The target is curli assembly protein CsgC.

Target sequence: MHFLNRYITVLFLVVFALFYGQVPQDKIKAKLEIEKVEGNVKVTGTAENLTDVLRSAAYRLSVIKNNNKSNNQSNNDQVGIFTLQPNELQKLSTSQVNIAEGDEVVVLLLFYDENKQIIAKDRVVLGEEKKKTM

Starting nanobody (VHH), numbered sequentially rather than by an antibody scheme: EVQLVESGGGLVQPGGSLTLSCAASGFTVSGYVMAWYRQAPGKKRELVAGINRGGSTNYMDSVKGRFTISRDNAKNSVYLQMNSLRAEDTAVYYCAAVTARGEFEVYWGQGTLVTVSS

Folding the sequences together gives this model.
Amino acid sequence: MHFLNRYITVLFLVVFALFYGQVPQDKIKAKLEIEKVEGNVKVTGTAENLTDVLRSAAYRLSVIKNNNKSNNQSNNDQVGIFTLQPNELQKLSTSQVNIAEGDEVVVLLLFYDENKQIIAKDRVVLGEEKKKTM
Amino acid sequence: EVQLVESGGGLVQPGGSLTLSCAASGFTVSGYVMAWYRQAPGKKRELVAGINRGGSTNYMDSVKGRFTISRDNAKNSVYLQMNSLRAEDTAVYYCAAVTARGEFEVYWGQGTLVTVSS
Repeated sequence: MHFLNRYITVLFLVVFALFYGQVPQDKIKAKLEIEKVEGNVKVTGTAENLTDVLRSAAYRLSVIKNNNKSNNQSNNDQVGIFTLQPNELQKLSTSQVNIAEGDEVVVLLLFYDENKQIIAKDRVVLGEEKKKTM
Repeated sequence: EVQLVESGGGLVQPGGSLTLSCAASGFTVSGYVMAWYRQAPGKKRELVAGINRGGSTNYMDSVKGRFTISRDNAKNSVYLQMNSLRAEDTAVYYCAAVTARGEFEVYWGQGTLVTVSS
């Protein structure tokens, strides 16, 4: 019984990841890397040029933290510009966040062209996703 | 009010050098991503060089080793040192400031013309 529940949970997470990982990124790929570091979570934005020509973009790395016990919200944004050689992968920005009981953290990585159009994205949710109603 | 004013453009021979300047007002350049873009006739505006808030720099491939972006916080200014200029570098050069205060925005200067010709 508990093995079936574990497989259902894993399948649900895989379907969720495949859905978000299936966002079309035909020129530049945005990807968030997540690492646990001594009670904190370190998030790193990365960019990969999927083409055989030089590519540039601007990016925004947003970390939005909500606590469902205290009703507090914080938002940290980092912005930058990158240039990638053909097939190059580059680490862009890193942010660390503490995730305490009742925290929900949404991390969003967005790439923009010179016309402010979004051309790639990645999204990760960490911690507790919904506030429970009593 | 955010303003960016470019200067230092002009006519230069191939192999020559120019320094472009961008004076900012209404904000502090150290708190923003600053960049130089260029636009040649009939072409799209392209990123030439950028300097992020932490000081890391980015260059398009064709200018690496020839151009240097820098920031002077005391003068609230950004520079583009352009060496070993080529005819292909002929364009209007624009200073830009990139912000994520609220919505993602890019502020543009008026542009300064660089012509590389015999």

All structures and binding effects here are model predictions, and experiments might show something different.

## Step 1: A100V

Binder Ala100, in CDR3, rests against target Arg60 and Val79. Is it true that A100V would leave predicted binding unaffected?

Result: No, predicted binding rises sharply, and A100V enters the parent sequence, the best design so far. Valine keeps both contacts and also reaches target Asp77, probably filling space that alanine leaves empty.

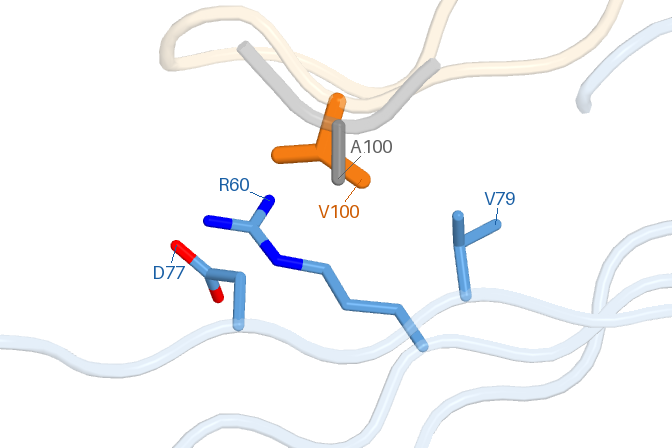
A100V with target Arg60, Asp77 and Val79, showing the old side chain in gray, the new in orange and target residues in blue. Dashes in these pictures mark polar contacts in a single prediction; only those that persist from model to model count as bonds in the text.

## Step 2: F104Q

Phe104 in CDR3 lies against target Ala58, Tyr112 and Lys116. Is the F104Q variant expected to bind better or worse than the parent sequence?

Result: Much worse in the prediction, so Phe104 stays. The variant cannot be placed reliably on the target. Flexible, polar glutamine is probably a poor substitute for a broad, nonpolar ring.

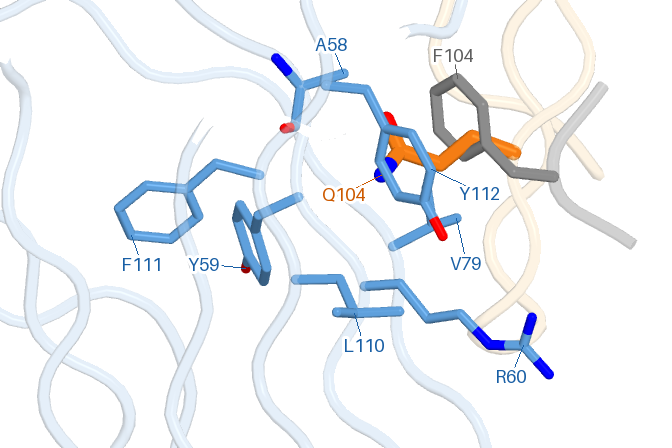
F104Q laid onto the earlier design's pose, with target Ala58, Val79 and Tyr112.

## Step 3: N52S

Asn52 in CDR2 hydrogen-bonds to the backbone of target Ile81. Can you tell me whether N52S affects modelled binding?

Result: It seems to: modelled binding weakens greatly, and Asn52 stays. No dependable bound structure emerges, but serine may be too short to make the same bond.

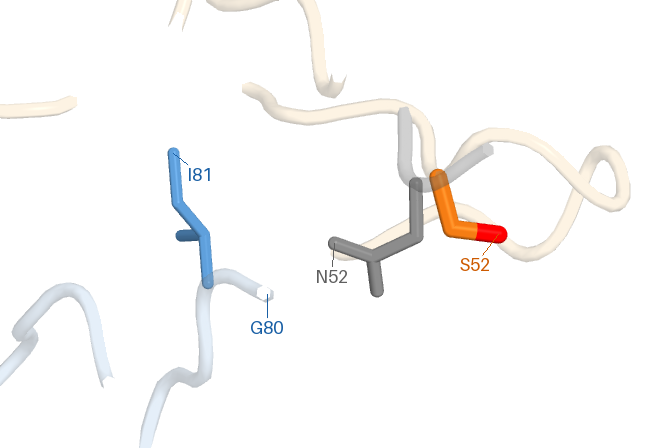
N52S laid onto the earlier design's pose, with target Gly80 and Ile81.

## Step 4: V98I

Val98 in CDR3 only grazes target Ala58, Val79 and Ile81. Would V98I leave computed binding unchanged?

Result: No, computed binding rises, and V98I joins the parent sequence. Isoleucine settles against target Ile81, suggesting that its extra carbon closes a small hydrophobic gap.

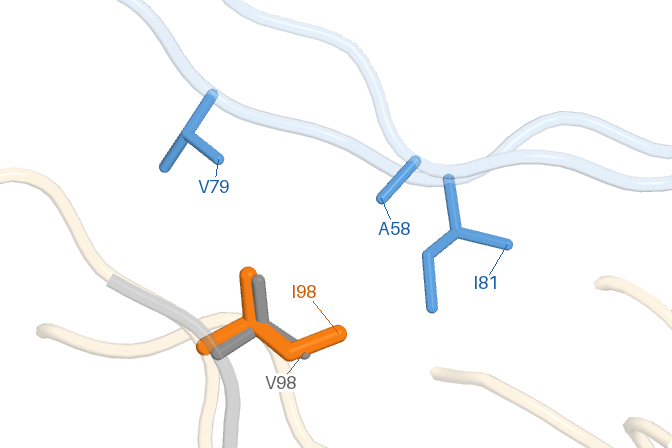
V98I with target Ala58, Val79 and Ile81.

## Step 5: N52V and V100W

Binder Asn52 bonds to the backbone of target Ile81, while binder Val100 touches target Arg60 and Asp77. Do N52V and V100W together make predicted binding better or worse?

Result: Worse; predicted binding drops steeply, and neither edit is kept. The binder's placement is uncertain. Valine's side chain cannot hydrogen-bond and tryptophan may be too bulky, but the two effects cannot be separated.

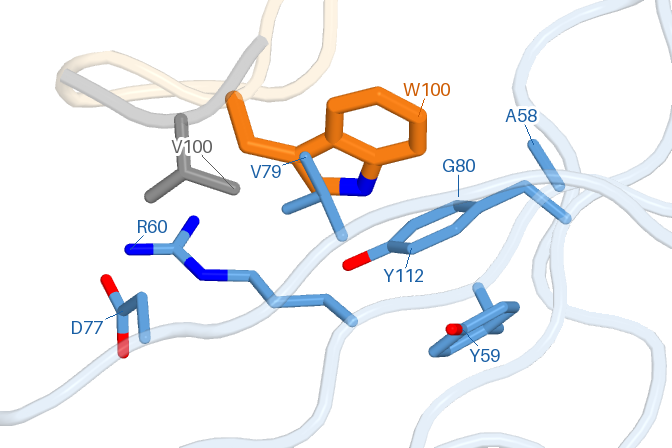
V100W with target Arg60, Asp77 and Val79.

## Step 6: V106I

Val106 in CDR3 touches target Lys116. Does V106I affect how the binder is expected to bind?

Result: It seems to: expected binding improves, and the edit is carried forward. Isoleucine meets target Glu114 as well as Lys116, perhaps covering more of the carbon stems of these charged side chains.

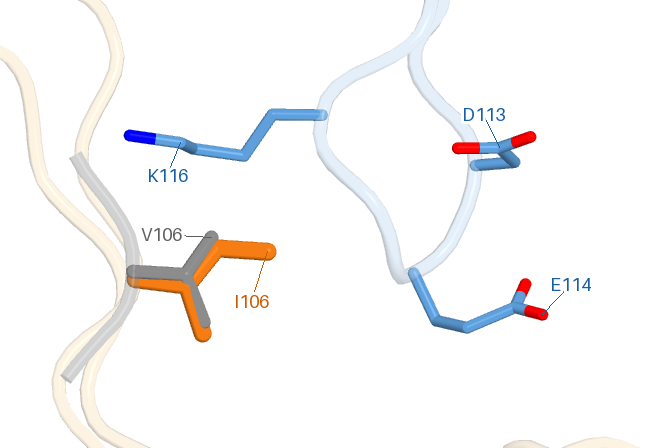
V106I with target Asp113, Glu114 and Lys116.

## Step 7: F104A

Binder Phe104 now contacts target Ala58, Val79, Tyr112 and Lys116. Is it true that F104A would make no difference to modelled binding?

Result: No, modelled binding falls a long way, and Phe104 stays. Alanine reaches only target Tyr112, and binder Val100 loses touch with target Asp77. A methyl group apparently cannot span the patch that the ring covers.

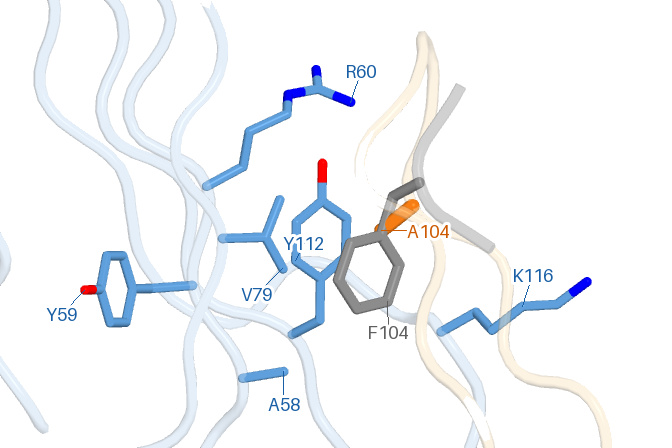
F104A with target Ala58, Val79, Tyr112 and Lys116.

## Step 8: F104R

F104R puts a long, positive side chain where the binder's ring meets target Ala58, Val79, Tyr112 and Lys116. If I order this variant, should I expect better or worse binding?

Result: Far worse, by prediction, so the parent sequence stands. The model finds no reliable bound arrangement. Arginine may be unwelcome near the positive target residues Arg60 and Lys116, besides lacking the nonpolar ring.

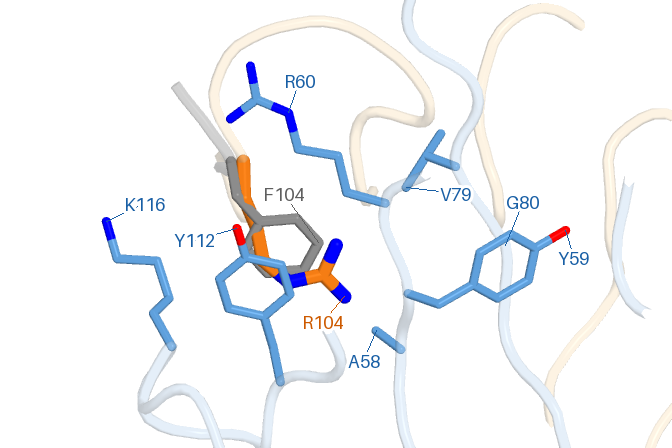
F104R laid onto the earlier design's pose, with target Ala58, Arg60, Tyr112 and Lys116.

## Step 9: V100N

Binder Val100 sits against target Arg60, Asp77 and Val79. Can you tell me whether V100N changes computed binding?

Result: It seems to: computed binding weakens severely, and Val100 stays. Asparagine retains only the contact with target Val79. As the two side chains are similar in size, valine's shape and nonpolar surface probably matter, even beside charged neighbours.

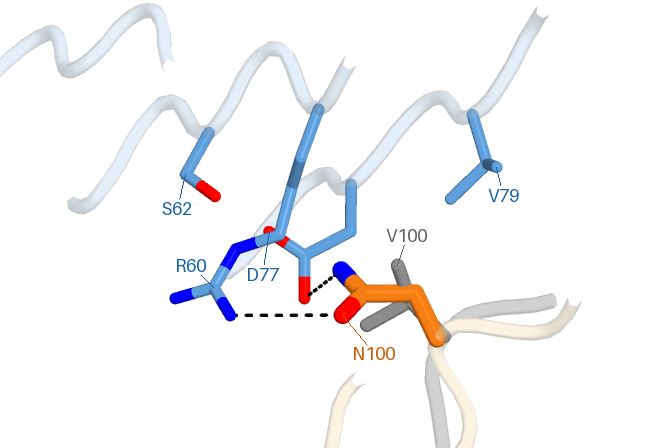
V100N with target Arg60, Ser62, Asp77 and Val79.

## Step 10: E105H

Glu105 in CDR3 forms a salt bridge with target Lys116. Would predicted binding be unaffected by E105H?

Result: No, predicted binding drops, and Glu105 stays. Histidine still hydrogen-bonds to the lysine but is mostly neutral, so the loss likely reflects the missing charge attraction.

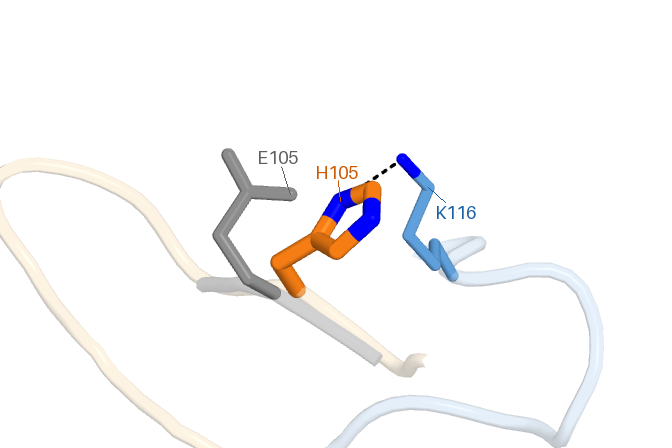
E105H with target Lys116.

## Step 11: N58M

Asn58 in CDR2 lies along target Ile81, Phe82 and Thr83, hydrogen-bonding to the backbones of Ile81 and Thr83 and to the Thr83 side chain. Is modelled binding better or worse with N58M?

Result: Worse; modelled binding drops, and the edit is set aside. Methionine touches the same residues without the hydrogen bonds, and binder Asp61 loses contact with target Leu54. The long side chain may fit awkwardly, though the contacts do not settle the cause.

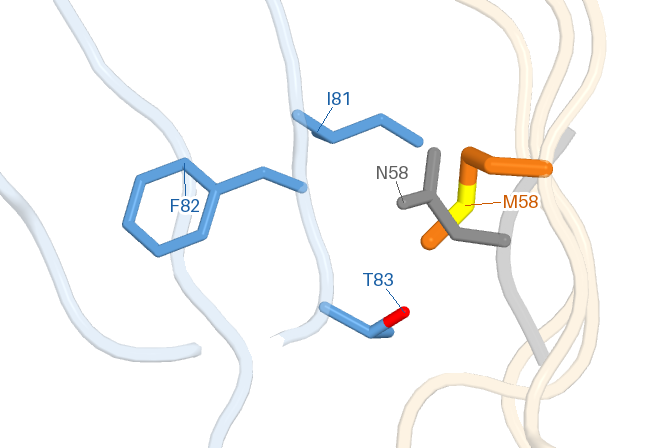
N58M with target Ile81, Phe82 and Thr83.

## Step 12: Y59I

Binder Tyr59, in CDR2, just brushes target Leu54 and Thr83. Does Y59I have any effect on expected binding?

Result: It seems to: expected binding weakens, and the tyrosine stays. Isoleucine makes no lasting target contact, and binder Phe104 loses touch with target Val79. These small changes do not clearly explain the drop.

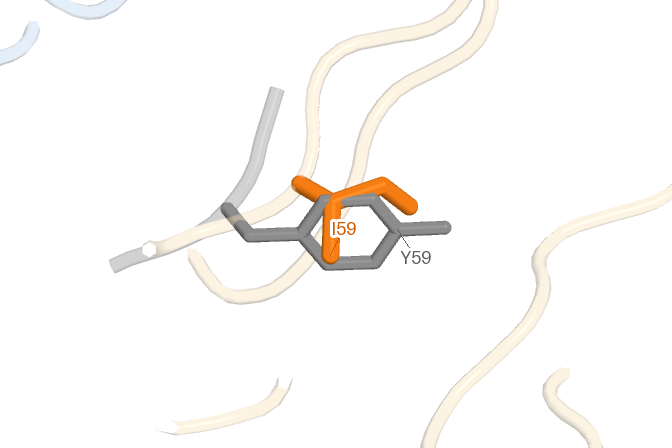
Y59I on the binder, with no target residue close enough to be drawn.

## Step 13: I98L

Binder Ile98 leans on target Ile81. Is it true that I98L would leave computed binding unaffected?

Result: Yes, computed binding is essentially unaffected, and the parent sequence keeps Ile98. Leucine also meets target Ile81, so a nonpolar side chain of this size seems to serve with either branching pattern.

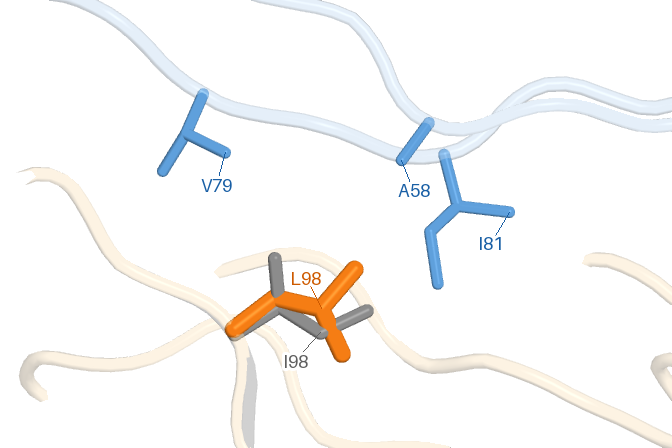
I98L with target Ala58, Val79 and Ile81.

## Step 14: G54D and N58V

In CDR2, Gly54 has no persistent target contact, while Asn58 touches target Ile81, Phe82 and Thr83 and hydrogen-bonds to Ile81 and Thr83. With G54D and N58V together, is predicted binding better or worse?

Result: Better; predicted binding improves, and both edits join the parent sequence. Binder Asp54 makes no regular contact, Val58 rests on target Phe82 and Thr83, and binder Phe104 loses touch with target Val79. The hydrogen bonds thus appear dispensable in this combination. Compact valine may suit this strand better than methionine, but neither edit can be credited alone.

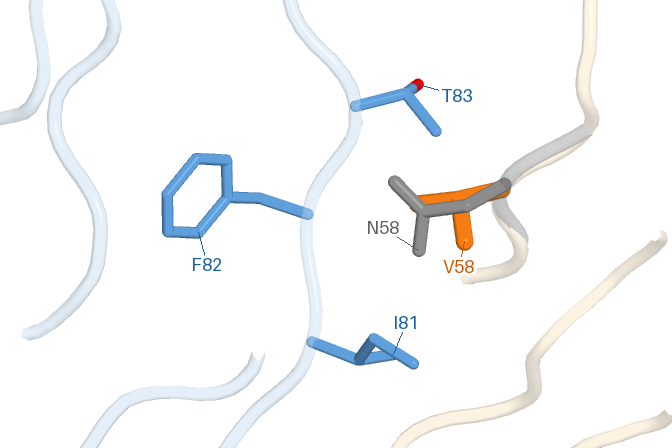
N58V with target Ile81, Phe82 and Thr83.

## Step 15: I98W and E105W

Binder Ile98 now touches target Ala58, and binder Glu105 pairs its charge with target Lys116. Do I98W and E105W together affect modelled binding?

Result: They seem to: modelled binding weakens, and neither is kept. Trp98 contacts target Ala58, Tyr112 and Asp113, while Trp105 lies against Lys116 without a salt bridge. Binder Phe104 trades target Ala58 for Arg60 and gains a backbone hydrogen bond to Lys116, while binder Gly102 loses its bond to Arg60. Lost charge or a loop displaced by bulk could be responsible.

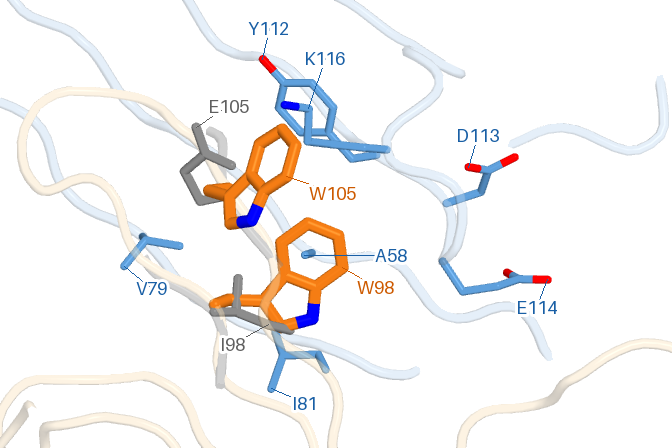
I98W and E105W with target Ala58, Tyr112, Asp113 and Lys116.

## Step 16: V33W

Val33 in CDR1 nestles against target Val79, Gly80 and Ile81. Would V33W leave expected binding as it is?

Result: No, expected binding drops sharply, and Val33 stays. Tryptophan touches target Val79 and Gly80 and hydrogen-bonds to the Val79 backbone, but loses Ile81. Binder Ile98 shifts from target Ala58 to Ile81. The large ring probably disturbs a close fit more than the new bond can repay.

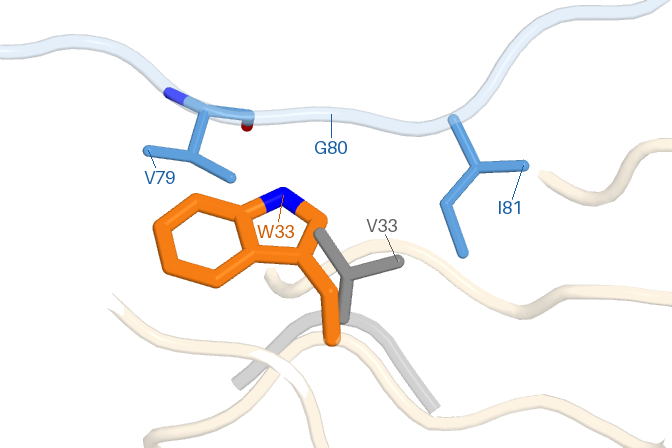
V33W with target Val79, Gly80 and Ile81.

## Step 17: Y59G

Binder Tyr59 still skims target Leu54 and Thr83. Is the Y59G variant, which lacks that side chain, predicted to bind better or worse?

Result: Neither; predicted binding is about the same, and the parent sequence stands. Glycine keeps only a faint contact with target Thr83. The ring seems to add little, so the drop with Y59I may reflect isoleucine's own shape or the earlier parent sequence.

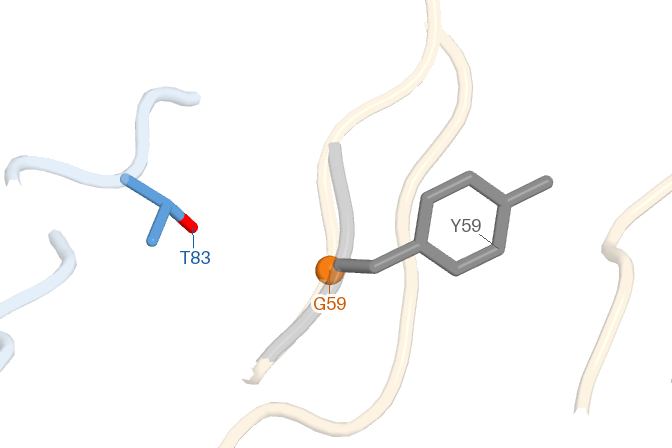
Y59G on the binder, with target Thr83.

## Step 18: Y59F

Y59F removes only the hydroxyl from binder Tyr59, which lightly touches target Leu54 and Thr83. Can you tell me whether this affects computed binding?

Result: It doesn't appear to: computed binding is about the same, and the tyrosine stays. Phenylalanine grazes the same residues, suggesting that the hydroxyl contributes little.

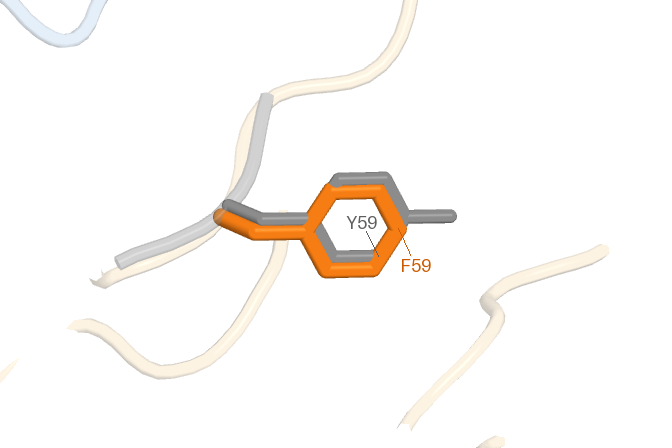
Y59F on the binder, with no target residue near enough to be drawn.

## Which design ranks highest?

The best design carries G54D, N58V, V98I, A100V and V106I. It is predicted to bind far better than the start, with a confidently modelled interface.

Final sequence: EVQLVESGGGLVQPGGSLTLSCAASGFTVSGYVMAWYRQAPGKKRELVAGINRDGSTVYMDSVKGRFTISRDNAKNSVYLQMNSLRAEDTAVYYCAAITVRGEFEIYWGQGTLVTVSS

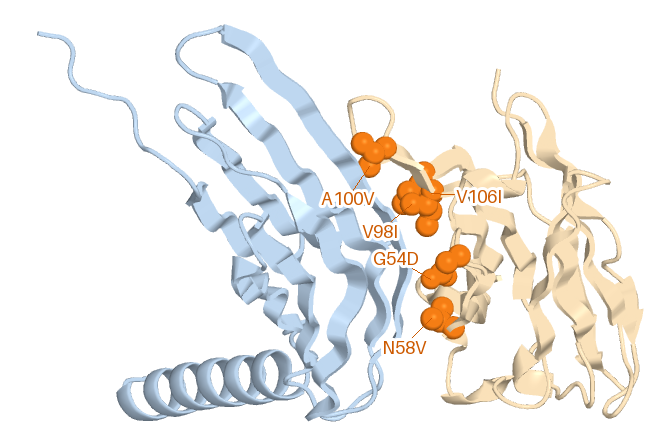
The whole final complex, with the target in pale blue, the binder in pale orange and side chains that differ from the start as orange spheres.

## What does CsgC want from a binder?

Along the target strand from Val79 to Thr83, the predictions favor compact binder residues: Val33 for a close fit, Asn52 for its bond to the backbone, and Val58, tested only alongside Asp54. In CDR3 they favor nonpolar side chains sized to their sites: isoleucine or leucine at 98, valine at 100, phenylalanine at 104 and isoleucine at 106. Negative Glu105 complements target Lys116, and the backbone of binder Gly102 bonds to target Arg60. Framework residues Tyr37, Leu47, Asp61 and Trp108 also meet the target but are untested.

The predictions disfavor small, polar or charged replacements for binder Phe104, alanine or asparagine at 100, serine at 52, methionine at 58, isoleucine at 59 and loss of the charge at 105. Every variant with an added tryptophan fares worse, though only V33W isolates that change. Overall, they favor modest additions of nonpolar surface over large increases in bulk.